# Side-chain chemistry of a minibinder against a DUF669 domain

Proline rings, small hydrophobic side chains and exposed backbone, bordered by charged residues, make a mixed surface to cover. A binder must bury the nonpolar parts without stranding the polar groups between them. This is the problem posed by the target, a DUF669 domain-containing protein from a marine sediment metagenome.

Target sequence: MPFIDMGKEFGNVKEVPLAPEAEYDLRVTDVEEPPGKSYVQATIEITGTDFKNFNHFVNLPNKEKDDRTDEEKSREPGTTAFNKMIFVKRFLVLFGIPFEKNGFNPKDFLGATARAGLTQSVSQNGMRNNNISLPPLPEEG

Starting binder, 68 residues: SRYSERQVGILRVALAERRAELRELSRELAEVLRGGEHTTPAGKAVVTAYMRTYNRIMITERLLRESQ

Computed backbone of the complex, before any changes:
């Protein structure tokens, strides 16, 4: 079999470290609403560190149809739209992003900051990722 | 690793104190949210304190579970 030449730097290639689980200062550096998707994608910078930026997906309720998988539908007799609204609100509050009774503007994400905890998880492709901790908000007192 | 009975007692006292702090921060954050003031520096400080205290409670609870 022929040798595969990866170049002289191959032997020095190293994994890019993931942020350890702790509190960090975060900033939204980019925001996208991809066509045909039911989420807003925010690019998160971990301010004052060398860790990679990561993506956070703000899932949006589908107003026209249930977008759950067949398995998810079998588990939840109600709608997931309410749960998505809860997590959207947690994100907006954490990042100090304004919202109205009926919604928000994704443009307001850009430049927004928060101090928050990060966790780690394994995605479906086996890659480890940082995630933003989104604690429950208090009930109205 | 296991904790002594004294160490468990310290953790339980700390947990109670953090829970009392969270109750007060919950009232403060509810007021901030009622006015939409989470967007202001003062409101953000309340959000940060609430989130920090919540996370510290979760950590203390985990340590107590590990103490068996």
């Amino acid at each position: 079999m022929p040798f595969i030449d990866m170049g002289k730097e191959f032997g020095n290639v190293k994994e890019v470290p993931l942020a350890p689980e702790a509190e960090y200062d975060l900033r939204v550096t980019d925001v996208e609403e991809p066509p045909g998707k039911s989420y807003v994608q925010a690019t998160i910078e971990i301010t004052g560190t060398d860790f990679k930026n990561f993506n956070h997906f703000v899932n949006l309720p589908n107003k026209e149809k249930d977008d759950r998988t067949d398995e998810e539908k079998s588990r939840e007799p109600g709608t997931t739209a309410f749960n998505k609204m809860i997590f959207v609100k947690r994100f907006l509050v954490l990042f100090g992003i304004p919202f109205e009774k009926n919604g928000f503007n994704p443009k307001d994400f850009l430049g927004a900051t928060a101090r928050a905890g990060l966790t780690q998880s394994v995605s479906q492709n086996g890659m480890r990722n940082n995630n933003i901790s989104l604690p429950p908000l208090p009930e109205e007192g | 690793s296991r904790y002594s009975e004294r160490q468990v007692g310290i953790l339980r006292v700390a947990l109670a104190e953090r829970r009392a702090e969270l109750r007060e921060l919950s009232r403060e954050l509810a007021e901030v949210l009622r006015g939409g003031e989470h967007t202001t520096p003062a409101g953000k400080a309340v959000v940060t304190a609430y989130m920090r205290t919540y996370n510290r409670i979760m950590i203390t609870e985990r340590l107590l579970r590990e103490s068996q």

All structures and binding effects here are model predictions, and experiments might show otherwise. The binder meets the target through two helices and their connecting loop. Each round mutates the best binder so far, called the parent.

## Round 1

M51S gives a predicted gain and is carried forward. Met51, in the binder's second helix, lies against the target's Pro135, whereas serine only grazes it and nearby Leu94, Arg115 and Ala116. The binder's Ala30 and Leu33 now reach target Pro138, and its Tyr50 shifts its packing from Pro138 to Pro135. Removing methionine may let the helices settle differently.

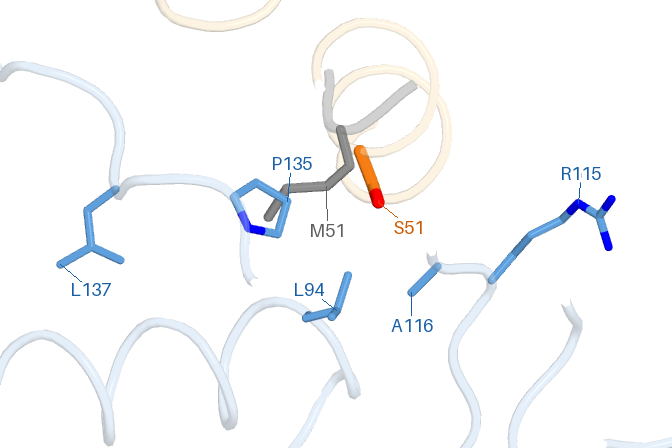
M51S near target Leu94, Arg115 and Pro135, with the old side chain gray, the new one orange and target residues blue. Throughout, dashed lines are the polar contacts of just the one model drawn; a bond that most other predictions lack is treated as absent in the text.

## Round 2

Together, T39W, R52I and Y54L cause a large predicted loss. In the parent, loop residue Thr39 touches the target's Pro98, Arg52 touches its Glu23, and Tyr54 covers its Pro135 and Pro136. The variant cannot be placed with confidence, so its contacts are unknown and no single mutation can be blamed.

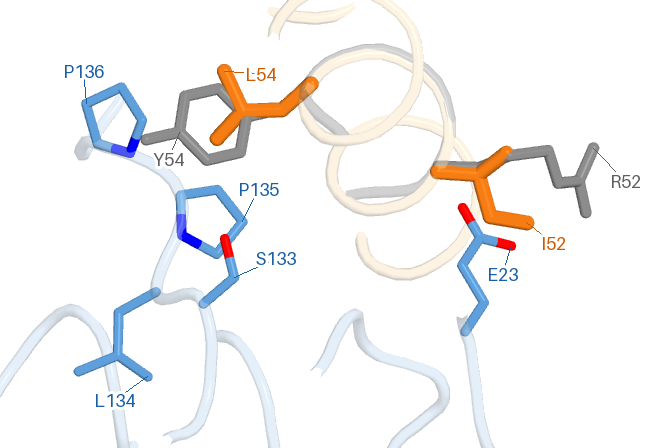
Y54L and R52I, overlaid on the parent's pose, near target Glu23, Pro135 and Pro136.

## Round 3

Y54H alone produces a predicted loss. Histidine still meets the target's Pro135 and Pro136, and binder Ala30 adds a contact with target Glu140. Aromatic faces stack well on proline, and the smaller, more polar imidazole may do this less effectively than tyrosine.

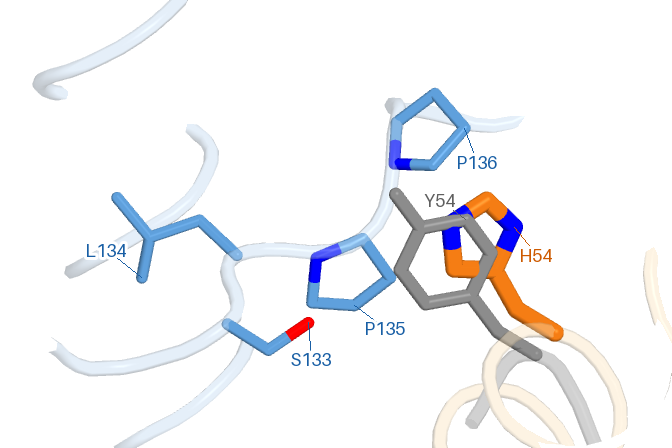
Y54H beside target Pro135 and Pro136.

## Round 4

A predicted loss follows R52K. Both side chains lie against the target's Glu23, and binder Asn55 now touches it too. Lysine, however, puts its charge close to target Arg115, so repulsion is a possible cause.

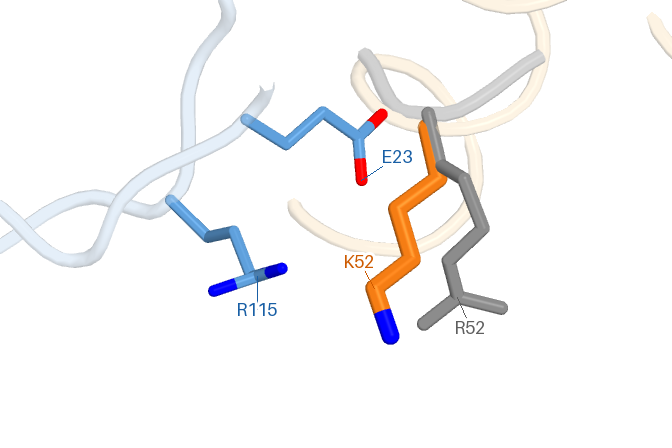
R52K with target Glu23 and Arg115.

## Round 5

Combining R23K, S51M and Y54H yields a predicted loss. Binder position 23 has no lasting target contact with either side chain, and His54 keeps tyrosine's proline partners. Met51 returns to the target's Pro135, and the rearrangement of round 1 reverses. The result agrees with the separate comparisons at positions 51 and 54.

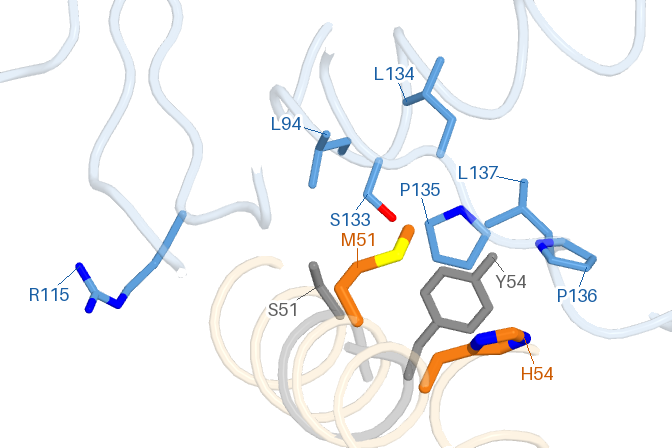
Y54H and S51M near target Leu94, Pro135 and Pro136.

## Round 6

A16V, S51F and N55F bring a predicted gain, and all three enter the parent. Where serine made only glancing contact, Phe51 nestles against the target's Leu94, Pro135 and Leu137. Phe55 trades a hydrogen bond to target Ser133 for packing across Ala22, Glu23, Gly117 and Ser133. Binder Arg56 gains a salt bridge to target Glu23, while binder Leu33 moves from target Pro138 to Leu137.

Position 16 stays clear of the target, so burial of the rings is the likeliest explanation, though neither is tested alone. Since serine outperforms methionine at 51, shape probably matters more than bulk.

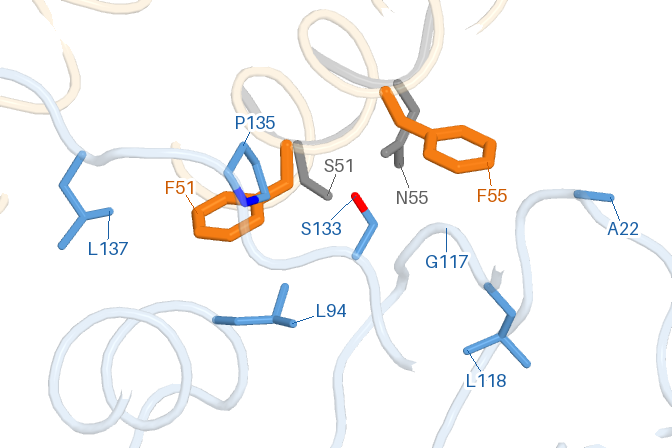
N55F and S51F among target Ala22, Leu94, Gly117, Ser133, Pro135 and Leu137.

## Round 7

With L33V, R52M and R56K, predicted binding is essentially unchanged, and the parent stays. In the first helix, the shorter Val33 keeps the target's Val93 but loses Leu137. Met52 lies along target Glu23 and Arg115 with no charge to repel, while Lys56 gives up the Glu23 salt bridge. Binder Ser26 also reaches target Pro138. These effects may be small or may cancel.

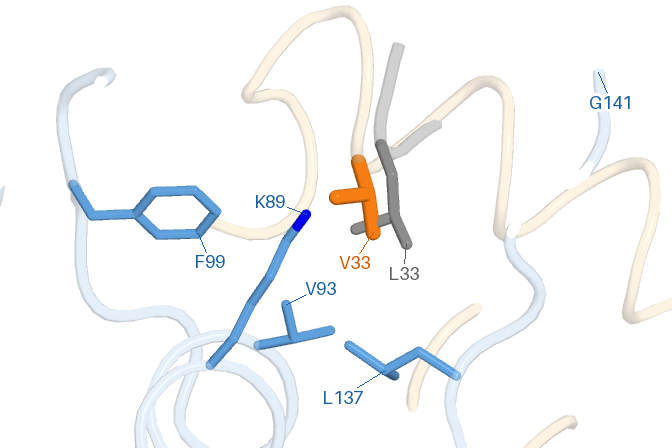
L33V near target Val93, Phe99 and Leu137.

## Round 8

L29M, F51N and F55Y result in a predicted loss. Met29 touches the target's Pro138 as leucine did. Tyr55 adds hydrogen bonds to the backbone of target Ala22 and Leu118, but Asn51 loses target Leu137 and sets a polar amide against Leu94 and Pro135. That mismatch may outweigh the new bonds, leaving tyrosine's own value unresolved.

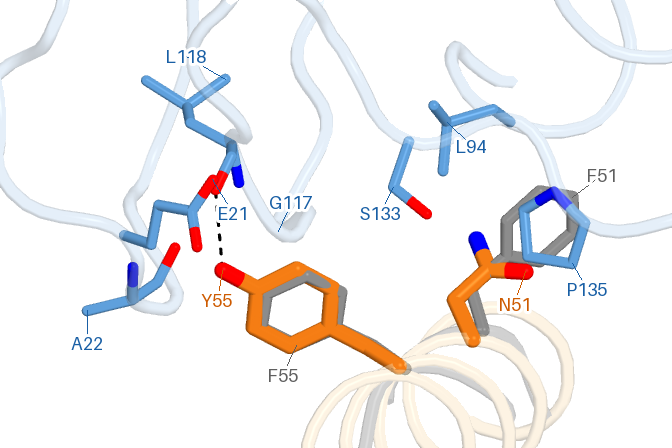
F55Y and F51N near target Ala22, Leu94, Leu118 and Pro135.

## Round 9

E37D makes no appreciable predicted difference and is not kept. This binder loop position holds no steady target contact in either form, and the shorter side chain preserves its charge.

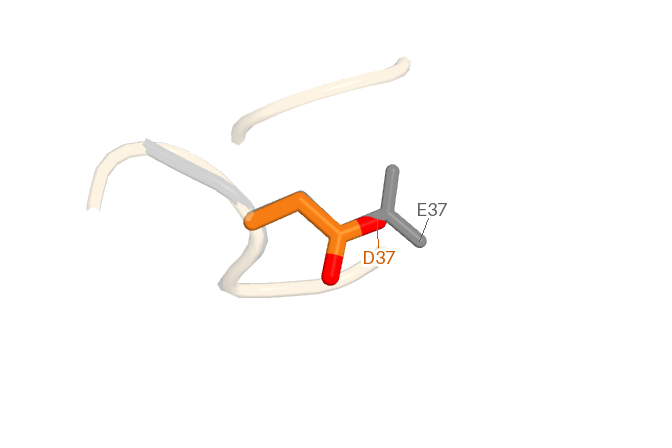
E37D, with no target residue near enough to draw.

## Round 10

The pair H38Q and V47F incurs a large predicted loss. The parent's His38 rests on target Val93, Gly96 and Phe99 and hydrogen-bonds to the Ile97 backbone, while its Val47 fits against target Val93 and Leu94. No reliable complex emerges for the variant. Glutamine may weaken the loop's hold, or phenylalanine may crowd the helix.

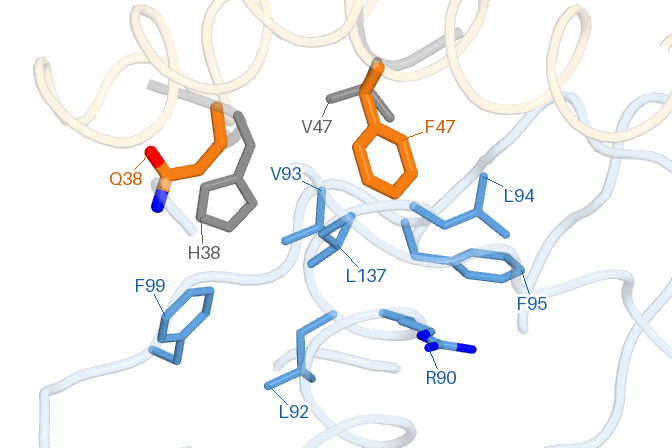
H38Q and V47F, superimposed on the parent's pose, near target Val93, Leu94 and Phe99.

## Round 11

T39L leads to a predicted loss. Leucine extends threonine's contact with target Pro98 to Gly96 and Ile97, but the binder's His38 loses both its Gly96 contact and its hydrogen bond to the Ile97 backbone. The larger side chain seems to gain surface at its neighbor's expense.

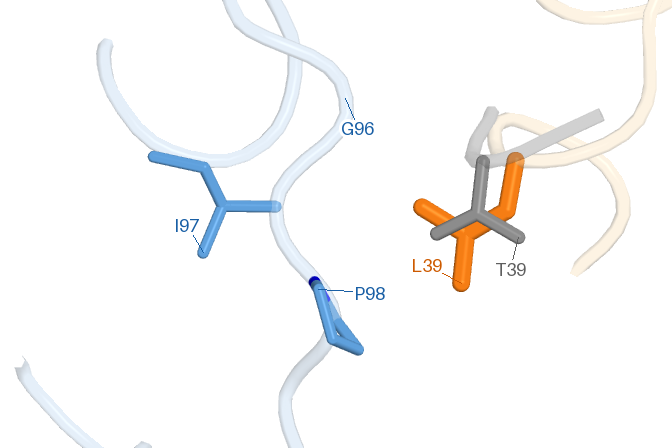
T39L against target Gly96, Ile97 and Pro98.

## Round 12

For V47M with M58T, the predicted loss is large. Met47 keeps the target's Val93 but loses Leu94, and Thr58 gives up methionine's faint contact with target Ser133. Alongside round 10, this suggests that compact valine suits position 47, although neither round isolates it.

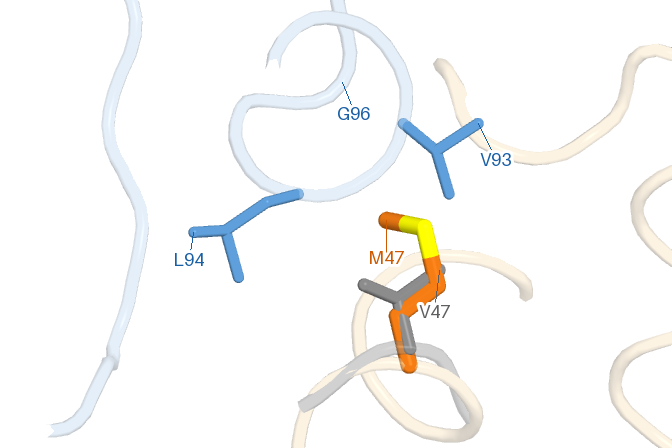
V47M beside target Val93, Leu94 and Gly96.

## Round 13

R18Y and K44R deliver a predicted gain, and both are retained. Position 18 forms no persistent target contact before or after. Lys44, in the second helix, hydrogen-bonds to the side chain and backbone of target Thr113. Arginine keeps the backbone bond, adds bonds to the backbone of target Val93 and Leu94, and lies against Phe95 and Gly96. Its guanidinium can donate to several carbonyls at once, making it the probable, though not isolated, source of the gain.

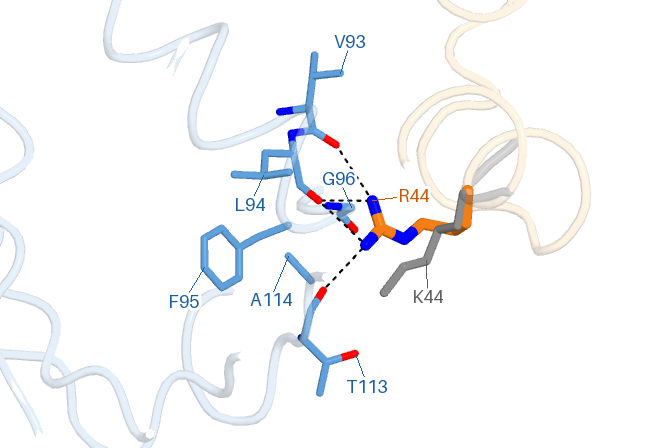
K44R near target Val93, Leu94, Phe95, Gly96 and Thr113.

## Round 14

A large predicted loss accompanies F51N, Y54I and R56K. Asn51 bonds to the target's Arg115 backbone but loses Leu137. Ile54 meets target Pro135 and Pro136 without an aromatic face, and Lys56 no longer pairs with target Glu23. Binder Leu33 and Phe55 also lose target Leu137 and Ser133, respectively. Because R56K appears in the neutral round 7, removing the rings is the more plausible cause.

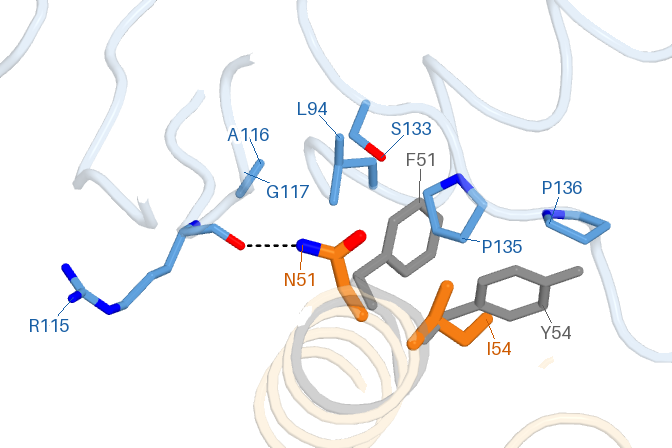
F51N and Y54I near target Leu94, Arg115, Pro135 and Pro136.

## Round 15

L29A plus R44E carries a large predicted loss. Ala29 still touches the target's Pro138, but Glu44 only brushes target Thr113, and arginine's hydrogen bonds disappear. Binder Val47 also parts from target Val93 and Leu94, despite new first-helix contacts with target Pro138 and Glu139. A carboxylate cannot donate to backbone carbonyls, which points to position 44, though L29A may contribute.

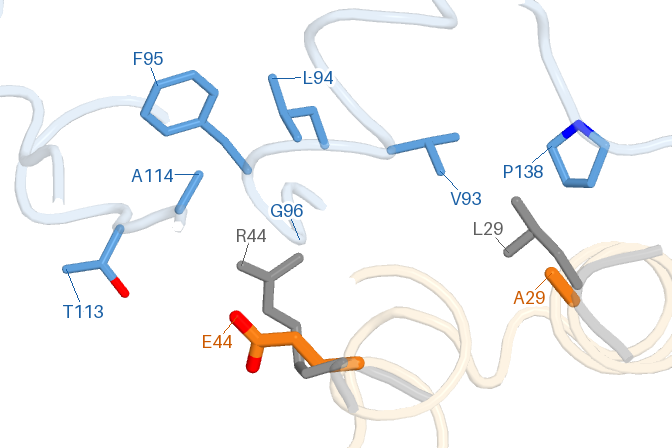
R44E and L29A near target Val93, Leu94, Thr113 and Pro138.

## Round 16

A30V and R62I end in a large predicted loss. In the parent, Ala30 sits against the target's Pro138 and Arg62 forms a salt bridge with its Glu21. The variant's placement is too uncertain to read contacts from, so crowding at 30 and the missing charge at 62 both remain candidates.

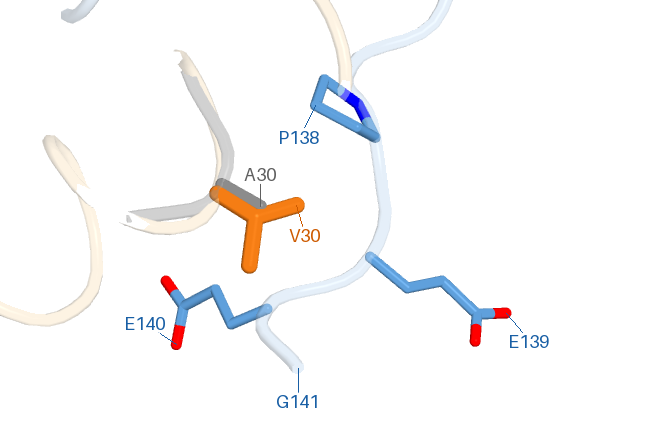
A30V, laid onto the parent's pose, beside target Pro138, Glu139 and Glu140.

## The resulting binder

The best design comes from round 13 and differs from the start by A16V, R18Y, K44R, M51F and N55F. It shows a large predicted gain over the start, with a confidently modelled interface.

Final binder: SRYSERQVGILRVALVEYRAELRELSRELAEVLRGGEHTTPAGRAVVTAYFRTYFRIMITERLLRESQ

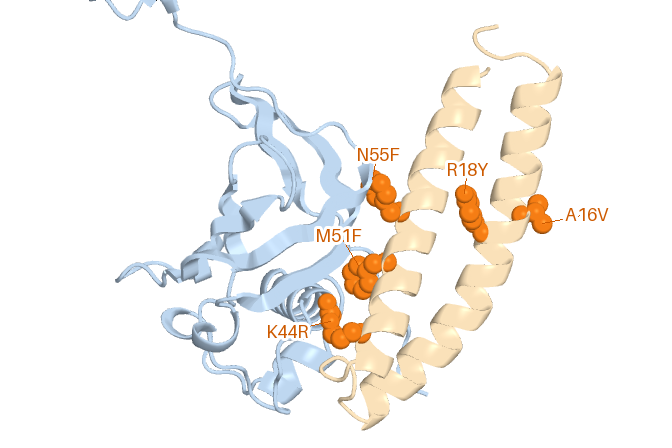
The final complex, with the target pale blue, the binder pale orange and side chains that differ from the start as orange spheres.

## What the target wants

The predictions favor aromatic rings along the binder's second helix: Phe51 against target Leu94, Pro135 and Leu137, Tyr54 over target Pro135 and Pro136, and Phe55 across target Ala22 and Gly117. Tyr50, never varied, bonds to the target's Pro136 backbone. They also favor arginine at 44 as a donor to the target backbone at Val93 and Leu94.

Around these, the favored binder keeps compact side chains at Val47 and Thr39, with His38 bonded to the target's Ile97 backbone. Its Leu29, Ala30 and Leu33 supply nonpolar contact with target Val93, Leu137 and Pro138. At the edge, its Arg56 and Arg62 pair with target Glu23 and Glu21, although the Arg56 bridge appears dispensable.

Single mutations argue against leucine at 39, methionine at 51, lysine at 52 and histidine at 54. Combined mutations caution, less directly, against an acid at 44, larger residues at 47 and asparagine at 51. Extra contacts are not enough for a predicted gain, particularly when they displace a neighbor's hydrogen bond or come with the loss of a well-fitted ring.